# Tuning an antibody Fv against chorismate mutase

An antibody faces a mixed chemical problem on this chorismate mutase from Eubacteriaceae. The site is helical, with charged side chains beside nonpolar ones, and covering a charge costs energy unless the binder replaces the water it displaces. Every structure and change in binding described here is computed, not measured.

Target: MSELDLSEIREEIDRIDRQMIALFQKRLDCVCDVARYKHANGLPIFDETREKAVIAKRQAQVEPEIKAAVGQFMQAVMDTCKLVEADVIDQLEKFH

Starting Fv: VH: EVQLVESGGGLVKPGGSLKLSCAASGFDFGDDSMSWVRQTPEKRLEWVAMIHRFNGETYYPDSVKGRFTISRDNAKNTLYLQMSSLRSEDTAMYYCARVFLFYGFDYWGQGTLVTVSS VL: DIQMTQSPASQSASLGESVTITCLASQTIYFMLAWYQQKPGKSPQLLIYAFSSLMDGVPSRFSGSGSGTKFSFKISSLQAEDFVSYYCQQGLVPPITFGGGTKLEIK

Here is the predicted structure of the unmutated complex.
């Protein structure tokens, strides 16, 4: 039986993390567009119904034993993106 | 390999019209917002139009609003800029550009020259 | 509209030196600043997005810093190919606007 190599495992995690960060930046770019839209239309940042729907949709894509982890992951991603969304709206309001 | 190739530039008299084309290849054209950016003879860069990937919504600065129209044909992988009521200050090299993260422009064509002169 | 004031308009320097180019926005643009290089006869090339993130393949001697309204672009250890023009650009909100450019010349 081959021994696990922690260095090789960490290299694989690094590759995965680079892909996750690239995708997160794309998500964040979309969130900036949402911020521009909400500012132009006077809409609130938080939409509890929409957030719950997003989490449920992502949990439906995975096996039962990892649904809780996916829920926590998606909640953290959305919470971080809402901070950026709020900051963008604040910057746009200073435009006047 | 991402490529953007502009065409349709030329000499036109003030008040005239011209339609620019941009042939795109090497990426899924329909997934990205696209823009036209021009460079004046004084080397100033000026954004002139954007078409958004999600809803096809278009944006223009006041200097060209009502005179220029950006459009796209995703089946032909082609971006267009219809220009009308052209003025001498519209003289520039016109670049087709792909919109990147945070409204940056990561790929530009080589440009097509538009000269507006009597 | 957000005005981007880029300085200096031109700069002379020697090989191996470092230079800093500054871009000042008329109001906050958050982190949404890009830097472009333009070689003579060529279209602009994106070097830096989100004020400090390098595009793939851009040498590490290029860097960006700043926040809000004031941003800096630095080239360390100048190479012969670096003596070209540079532009900043804000991406917060249309109309998208560019700085006036900086032409970097070899002494």
């Amino acid at each position: 039986m081959s021994e696990l190599d922690l260095s090789e495992i960490r290299e694989e995690i690094d590759r995965i993390d680079r892909q996750m960060i690239a995708l997160f930046q794309k998500r964040l770019d979309c969130v900036c567009d949402v911020a521009r839209y909400k500012h132009a239309n006077g809409l609130p940042i938080f939409d509890e119904t929409r957030e719950k729907a997003v989490i449920a949709k992502r949990q439906a894509q995975v096996e039962p034993e990892i649904k809780a982890a996916v829920g926590q992951f998606m909640q953290a991603v959305m919470d971080t993106c809402k901070l950026v969304e709020a900051d963008v709206i604040d910057q746009l309001e200073k435009f006047h | 390999e991402v490529q953007l190739v502009e065409s349709g530039g030329g000499l036109v008299k003030p008040g005239g019209s011209l339609k620019l084309s941009c042939a795109a290849s090497g990426f899924d054209f329909g997934d990205d917002s696209m823009s036209w950016v021009r460079q004046t003879p004084e080397k100033r860069l000026e954004w002139v139009a954007m078409i958004h990937r999600f809803n096809g919504e278009t944006y223009y600065p006041d200097s060209v609003k009502g005179r220029f129209t950006i459009s796209r044909d995703n089946a032909k992988n082609t971006l267009y800029l219809q220009m009308s009521s052209l003025r001498s200050e519209d003289t520039a090299m016109y670049y087709c550009a792909r919109v990147f993260l945070f409204y940056g422009f990561d790929y530009w064509g080589q440009g097509t020259l538009v000269t507006v002169s009597s | 509209d957000i005005q981007m004031t880029q300085s200096p308009a031109s700069q002379s320097a020697s090989l191996g030196e470092s230079v800093t180019i500054t871009c000042l926005a008329s109001q906050t643009i958050y982190f949404m600043l890009a830097w472009y290089q333009q070689k003579p006869g060529k279209s602009p090339q994106l070097l830096i997005y989100a004020f400090s993130s390098l595009m793939d393949g851009v040498p590490s001697r290029f860097s960006g810093s700043g926040s809000g309204t004031k941003f800096s672009f630095k080239i360390s250890s100048l190479q012969a190919e670096d003596f070209v023009s540079y532009y900043c650009q804000q991406g917060l909100v249309p109309p998208i606007t560019f700085g006036g450019g900086t032409k970097l010349e070899i002494k």

Numbering runs sequentially along each chain, and antibody residues are labelled VH or VL. Initially, VH loops cover the target from Gln25 to Arg36, while VL mainly meets the stretch from Asp87 to Phe95. Each variant is built on and compared with the reference, the best design so far.

## VH Arg53→Lys/Leu101→Tyr/Tyr103→Asp and VL Gln27→Trp

With these substitutions, engagement of the target will likely be impaired. No reliable pose emerges, so only the old contacts offer clues. VH Leu101 rests on target Gln25, Lys26 and Asp29, while VH Tyr103 hydrogen-bonds to target Asp33 and lies against Arg36. An aspartate replacing that tyrosine might repel target Asp33, but the four effects cannot be separated.

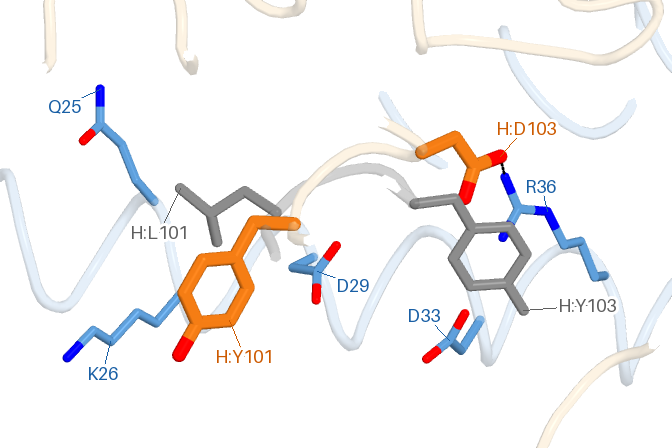
VH Leu101→Tyr/Tyr103→Asp near target Gln25, Lys26, Asp29, Asp33 and Arg36, with old side chains gray, new ones orange and target residues blue. Each close-up shows one of several predicted models, with close polar atoms joined by dashes; the text follows the consensus of the predictions, so the two can differ.

## VL Met32→Phe

The VL Met32→Phe variant is predicted to engage the target more strongly than the reference does. In CDR-L1, methionine touches target Cys32, whereas phenylalanine reaches both Cys32 and Val88. The broad, rigid ring probably covers this nonpolar patch better, even though VH His52 stops packing against target Asp33. This variant becomes the reference.

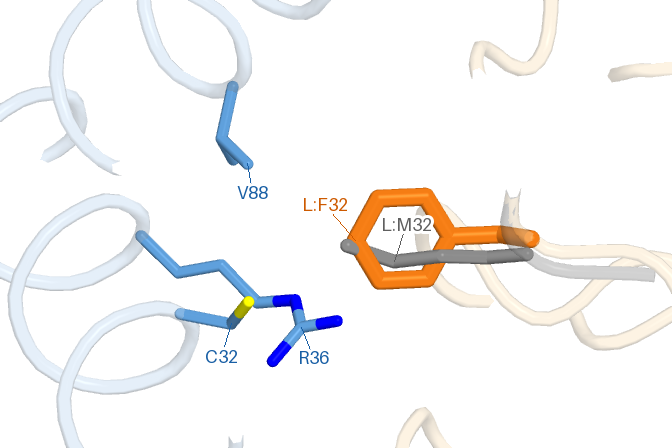
VL Met32→Phe with target Cys32, Arg36 and Val88.

## VH Gly30→Asp and VL Tyr30→Leu/Phe51→Tyr/Ile96→Leu

Relative to the reference, this set makes the modelled interaction stronger. Only VL position 30 touches the target consistently: leucine keeps tyrosine's packing on Asp87, Val88 and Gln91 but gives up its hydrogen bond to Asp87.

Elsewhere, VH His52 settles back against target Asp33 and VL Leu92 gains target Val88. VH Phe102 loses target Cys32, and VL Thr28 loses its hydrogen bond to target Gln91. No single substitution can take the credit, and all four are carried forward.

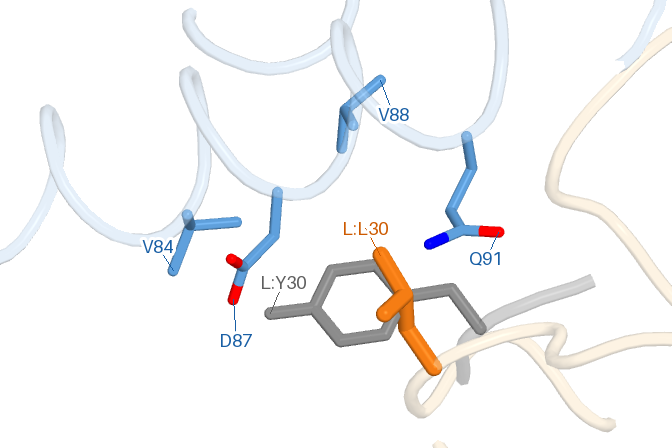
VL Tyr30→Leu with target Val84, Asp87, Val88 and Gln91.

## VH Phe102→His/Tyr103→Thr and VL Gln27→Tyr/Val93→Leu

Predicted binding after these substitutions is far worse than that of the reference, and the pose is uncertain. In CDR-H3, VH Phe102 normally lies on target Leu28 and Asp29, with a backbone hydrogen bond to the latter. Histidine is more polar, and threonine next door probably cannot match tyrosine's reach to target Asp33. Both VL changes also alter residues touching target Phe95, so the cause may be shared.

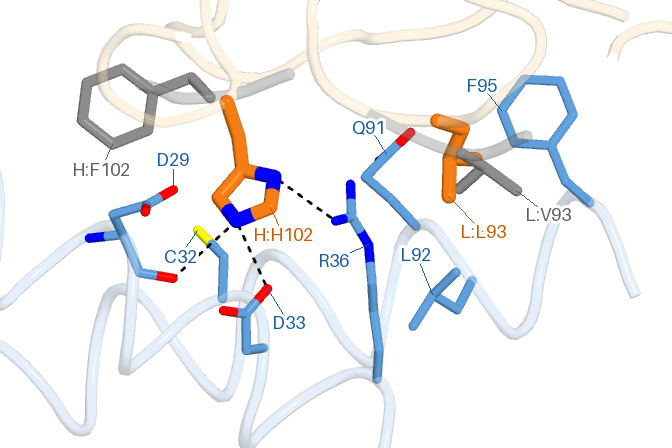
VH Phe102→His and VL Val93→Leu with target Asp29, Cys32, Leu92 and Phe95.

## VL Leu92→Ile

The binder bearing VL Leu92→Ile is expected to engage the target less tightly than the reference does. This CDR-L3 position keeps its backbone hydrogen bond to target Arg36 and its contact with Gln91, but loses Val88. Isoleucine branches closer to the backbone, which may leave it poorly shaped to reach that valine. A new salt bridge from VH Arg53 to target Asp33 does not make up the difference.

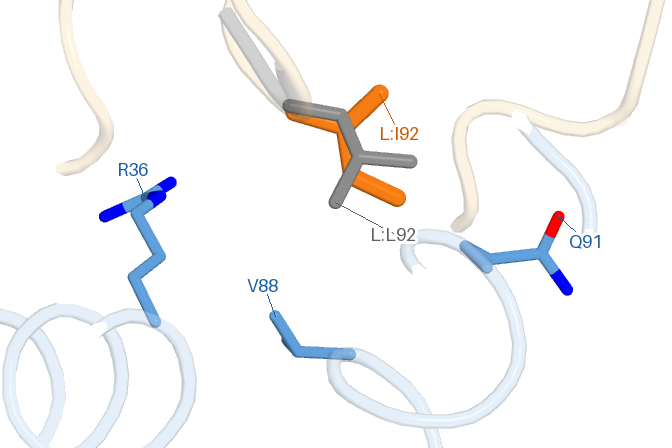
VL Leu92→Ile with target Arg36, Val88 and Gln91.

## VL Thr28→Val

By the model's reckoning, the VL Thr28→Val variant is a stronger binder than the reference. Both residues pack on target Gln91. Threonine has already lost its hydrogen bond there, so swapping its hydroxyl for a methyl plausibly eases burial while preserving shape. VH Phe102 regains target Cys32, although VL Leu92 slips off target Val88 and Gln91. The valine is retained.

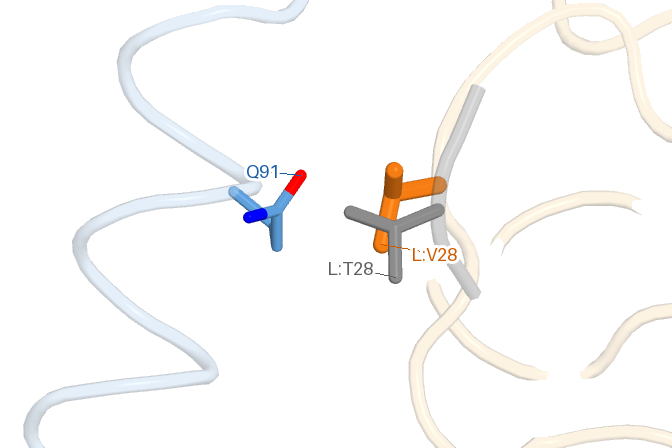
VL Thr28→Val beside target Gln91.

## VH Leu101→Tyr/Tyr103→Leu and VL Gln27→Ile/Phe32→Arg

If the binder takes on this combination, its engagement will likely be severely impaired. The complex cannot be placed with confidence. Leucine at VH 103 has no hydroxyl to offer target Asp33, and arginine at VL 32 brings a charge to the site where phenylalanine covers target Cys32 and Val88. Either could hurt, as could the other two changes.

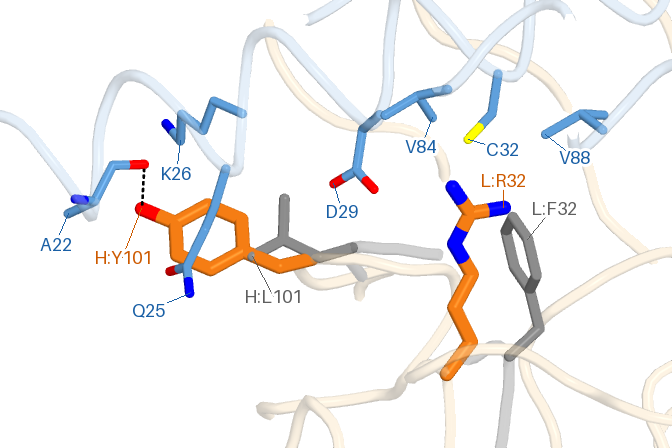
VH Leu101→Tyr and VL Phe32→Arg with target Gln25, Lys26, Asp29, Cys32 and Val88.

## VH Val99→Thr

The VH Val99→Thr variant is predicted to engage the target about as strongly as the reference does. Neither residue makes lasting contact from this CDR-H3 position, and their similar shapes probably leave the loop undisturbed. The reference keeps valine.

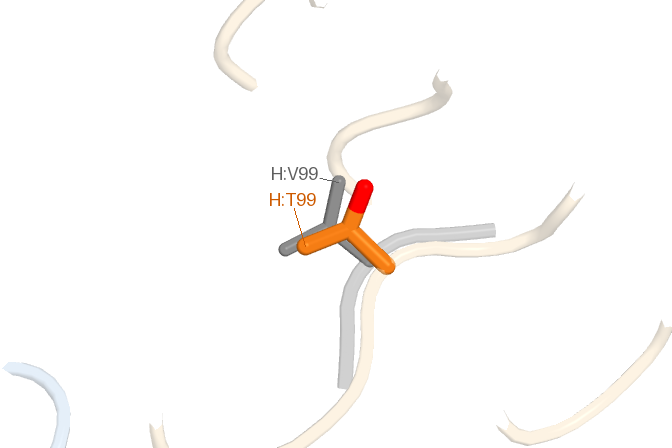
VH Val99→Thr, with no target residue close enough to show.

## VH Arg53→Asp

Relative to the reference, VH Arg53→Asp weakens the computed interaction. The CDR-H2 arginine, which only grazed the target at the start, now forms salt bridges with target Asp29 and Asp33. Aspartate makes no sustained contact, and VH Phe102 also loses target Cys32. A short, negative side chain appears ill suited to this acidic patch.

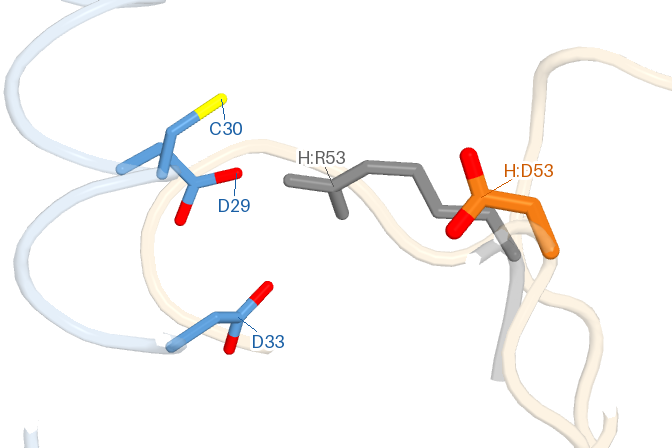
VH Arg53→Asp with target Asp29, Cys30 and Asp33.

## VL Val28→Ile/Leu30→Glu/Phe32→Gly/Gly91→Arg

Binding after these substitutions is predicted to be much worse than that of the reference, with no dependable pose. Glutamate would put a negative charge near target Asp87, and glycine removes the ring that spans target Cys32 and Val88. VL Gly91, whose backbone hydrogen-bonds to target Arg36, becomes a bulky residue of the same charge as that partner. These are plausible liabilities, but none is tested alone.

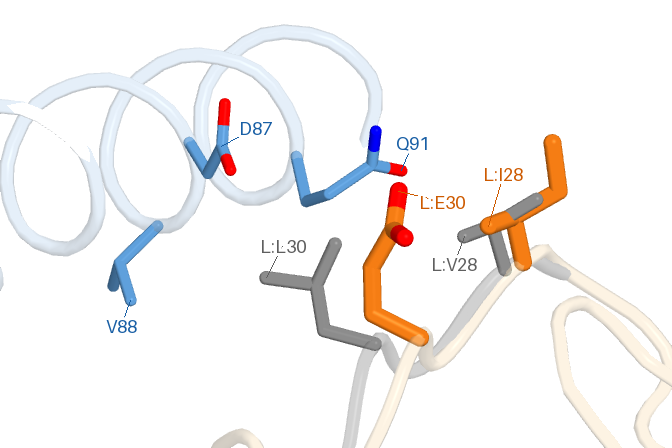
VL Leu30→Glu/Val28→Ile laid onto the earlier design's pose, with target Asp87, Val88 and Gln91.

## VH Phe54→Thr/Tyr103→Phe and VL Phe31→Ser/Pro94→Ser

The binder bearing this set is expected to engage the target far less tightly than the reference does. Its placement is unresolved. Small polar residues replace VH Phe54, which covers target Cys30, and VL Phe31, which now rests on target Val84. VH 103 keeps a ring but loses the hydroxyl that can bond to target Asp33. The share of each loss is unknown.

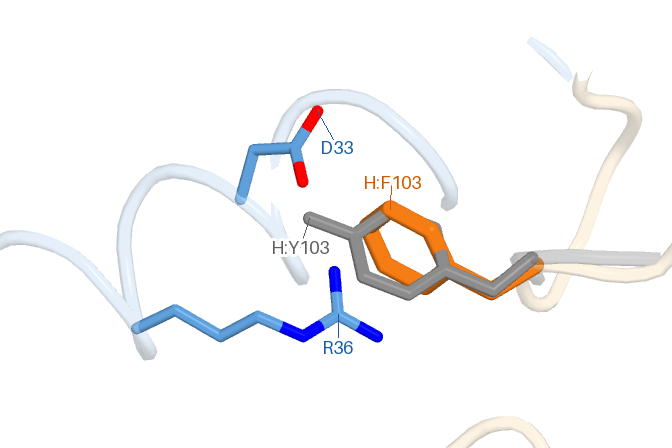
VH Tyr103→Phe laid onto the earlier design's pose, with target Asp33 and Arg36.

## VH Met34→Leu/Gly104→Ser and VL Ile29→Val/Pro94→Leu

The model rates this variant a stronger binder than the reference. None of these loop positions holds a contact with the target, before or after. Nearby, VL Leu92 recovers target Val88 and Gln91, while VL Val93 loses target Leu92. The substitutions may act by adjusting loop shape, though the contacts do not reveal which matters. All four enter the reference.

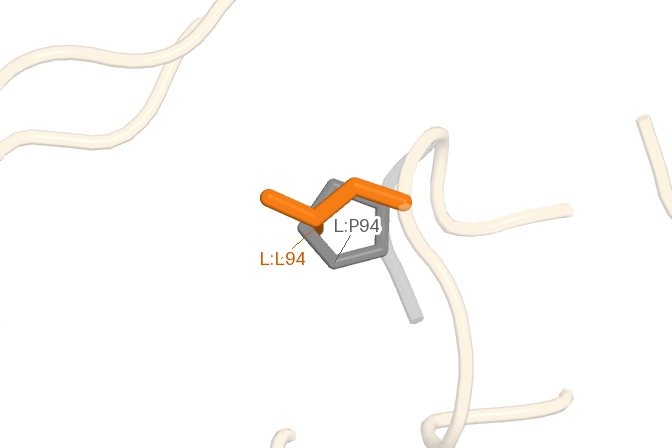
VL Pro94→Leu, with no target residue near enough to draw.

## VL Phe31→Asn

If the binder takes on VL Phe31→Asn, its engagement will likely be greatly impaired. This substitution alone leaves the model without a credible pose. Phenylalanine packs on target Val84, and a small polar amide probably cannot replace that hydrophobic cover. The earlier variant containing serine here fits the same reading.

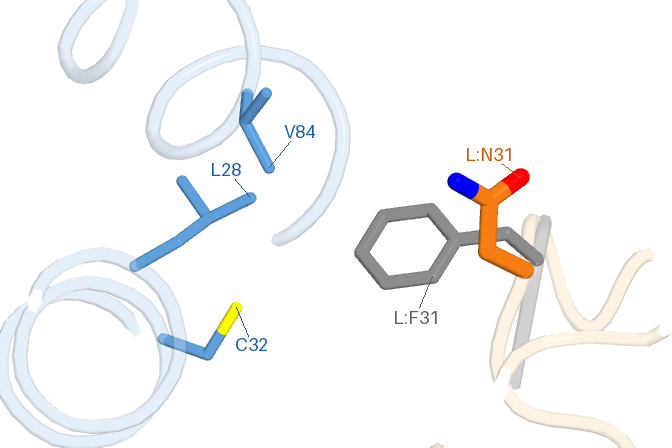
VL Phe31→Asn laid onto the earlier design's pose, with target Leu28, Cys32 and Val84.

## VH Arg53→Asn

The VH Arg53→Asn variant engages the target less strongly in the model than the reference does. Arginine's salt bridge to target Asp29 disappears, and asparagine forms no stable contact in its place. Since neutral asparagine and acidic aspartate both fall short, the likely common cause is the loss of arginine's reach and positive charge.

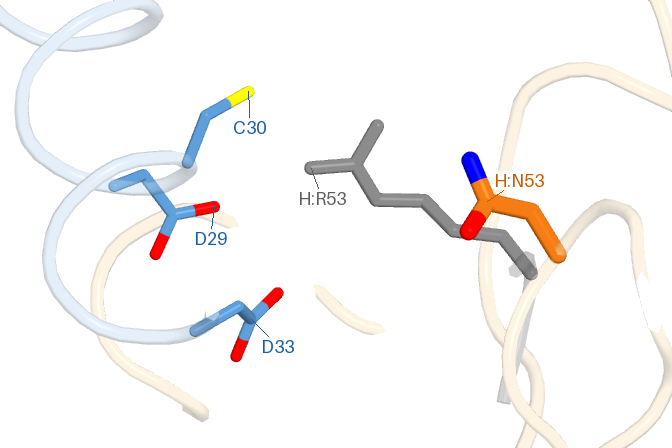
VH Arg53→Asn with target Asp29, Cys30 and Asp33.

## VL Leu30→His

Relative to the reference, VL Leu30→His makes the predicted interaction much weaker. Histidine still touches target Asp87 and Gln91 but loses Val88, as does VL Leu92. Tyrosine reached that valine from this position, so a ring as such is unlikely to be the problem. More probably, the polar imidazole is a poor partner for the nonpolar surface.

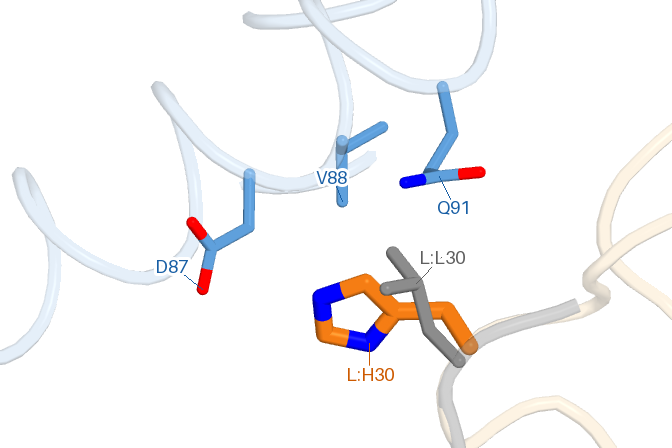
VL Leu30→His with target Asp87, Val88 and Gln91.

## VH Arg53→Lys/Phe54→Glu and VL Leu30→Arg/Leu92→Phe

Computed binding after these substitutions is far worse than that of the reference, and no trustworthy pose is found. Lysine preserves the charge at VH 53, but glutamate replaces the ring on target Cys30 with an acid near other acids. Both VL leucines that pack on target Val88 and Gln91 also change, one gaining charge and the other bulk. Their separate effects remain unknown.

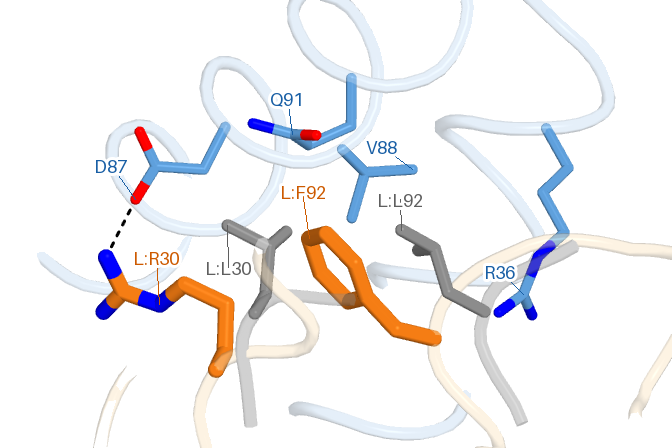
VL Leu92→Phe/Leu30→Arg with target Arg36, Asp87, Val88 and Gln91.

## The resulting Fv

The best design carries VH Gly30→Asp/Met34→Leu/Gly104→Ser and VL Thr28→Val/Ile29→Val/Tyr30→Leu/Met32→Phe/Phe51→Tyr/Pro94→Leu/Ile96→Leu. It is predicted to bind far better than the starting Fv, and its interface is modelled with confidence.

Final Fv: VH: EVQLVESGGGLVKPGGSLKLSCAASGFDFDDDSLSWVRQTPEKRLEWVAMIHRFNGETYYPDSVKGRFTISRDNAKNTLYLQMSSLRSEDTAMYYCARVFLFYSFDYWGQGTLVTVSS VL: DIQMTQSPASQSASLGESVTITCLASQVVLFFLAWYQQKPGKSPQLLIYAYSSLMDGVPSRFSGSGSGTKFSFKISSLQAEDFVSYYCQQGLVLPLTFGGGTKLEIK

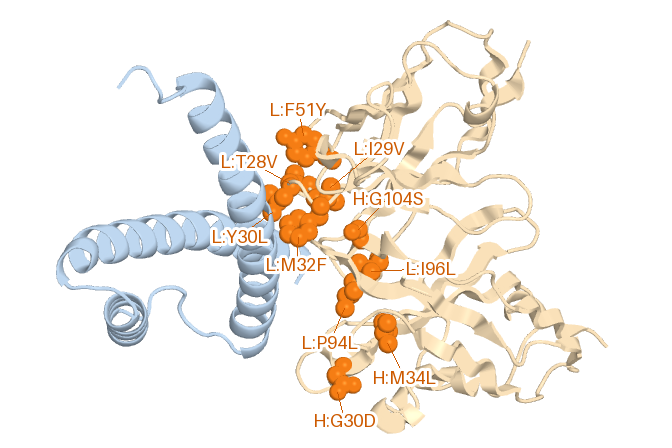
The whole final complex, with the target pale blue, the binder pale orange and side chains that differ from the start as orange spheres.

## What this target wants

The predictions favor close-fitting hydrophobic side chains on VL: Phe31 on target Val84, Phe32 across target Cys32 and Val88, Leu30 and Leu92 on target Val88 and Gln91, and Val28 against that same glutamine. At the edges, VL Ile2, Gln27 and Val93 meet target Phe95, VL Tyr49 hydrogen-bonds to target Gln25, and the VL Gly91 backbone bonds to target Arg36.

On VH, they favor a long, positive Arg53 facing target Asp29. VH His52 and Tyr103 supply hydrogen bonds to target Asp33, with Phe54, Leu101 and Phe102 packing around them. Every variant that replaces VH Tyr103 fares worse, though always alongside other changes, and VH His52 is never varied.

The clearest things to avoid are histidine at VL 30, a small polar residue at VL 31, isoleucine at VL 92, and a short neutral or acidic residue at VH 53. Combinations that replace several contacting residues at once consistently lower predicted binding, whereas the favored changes keep the existing packing largely intact.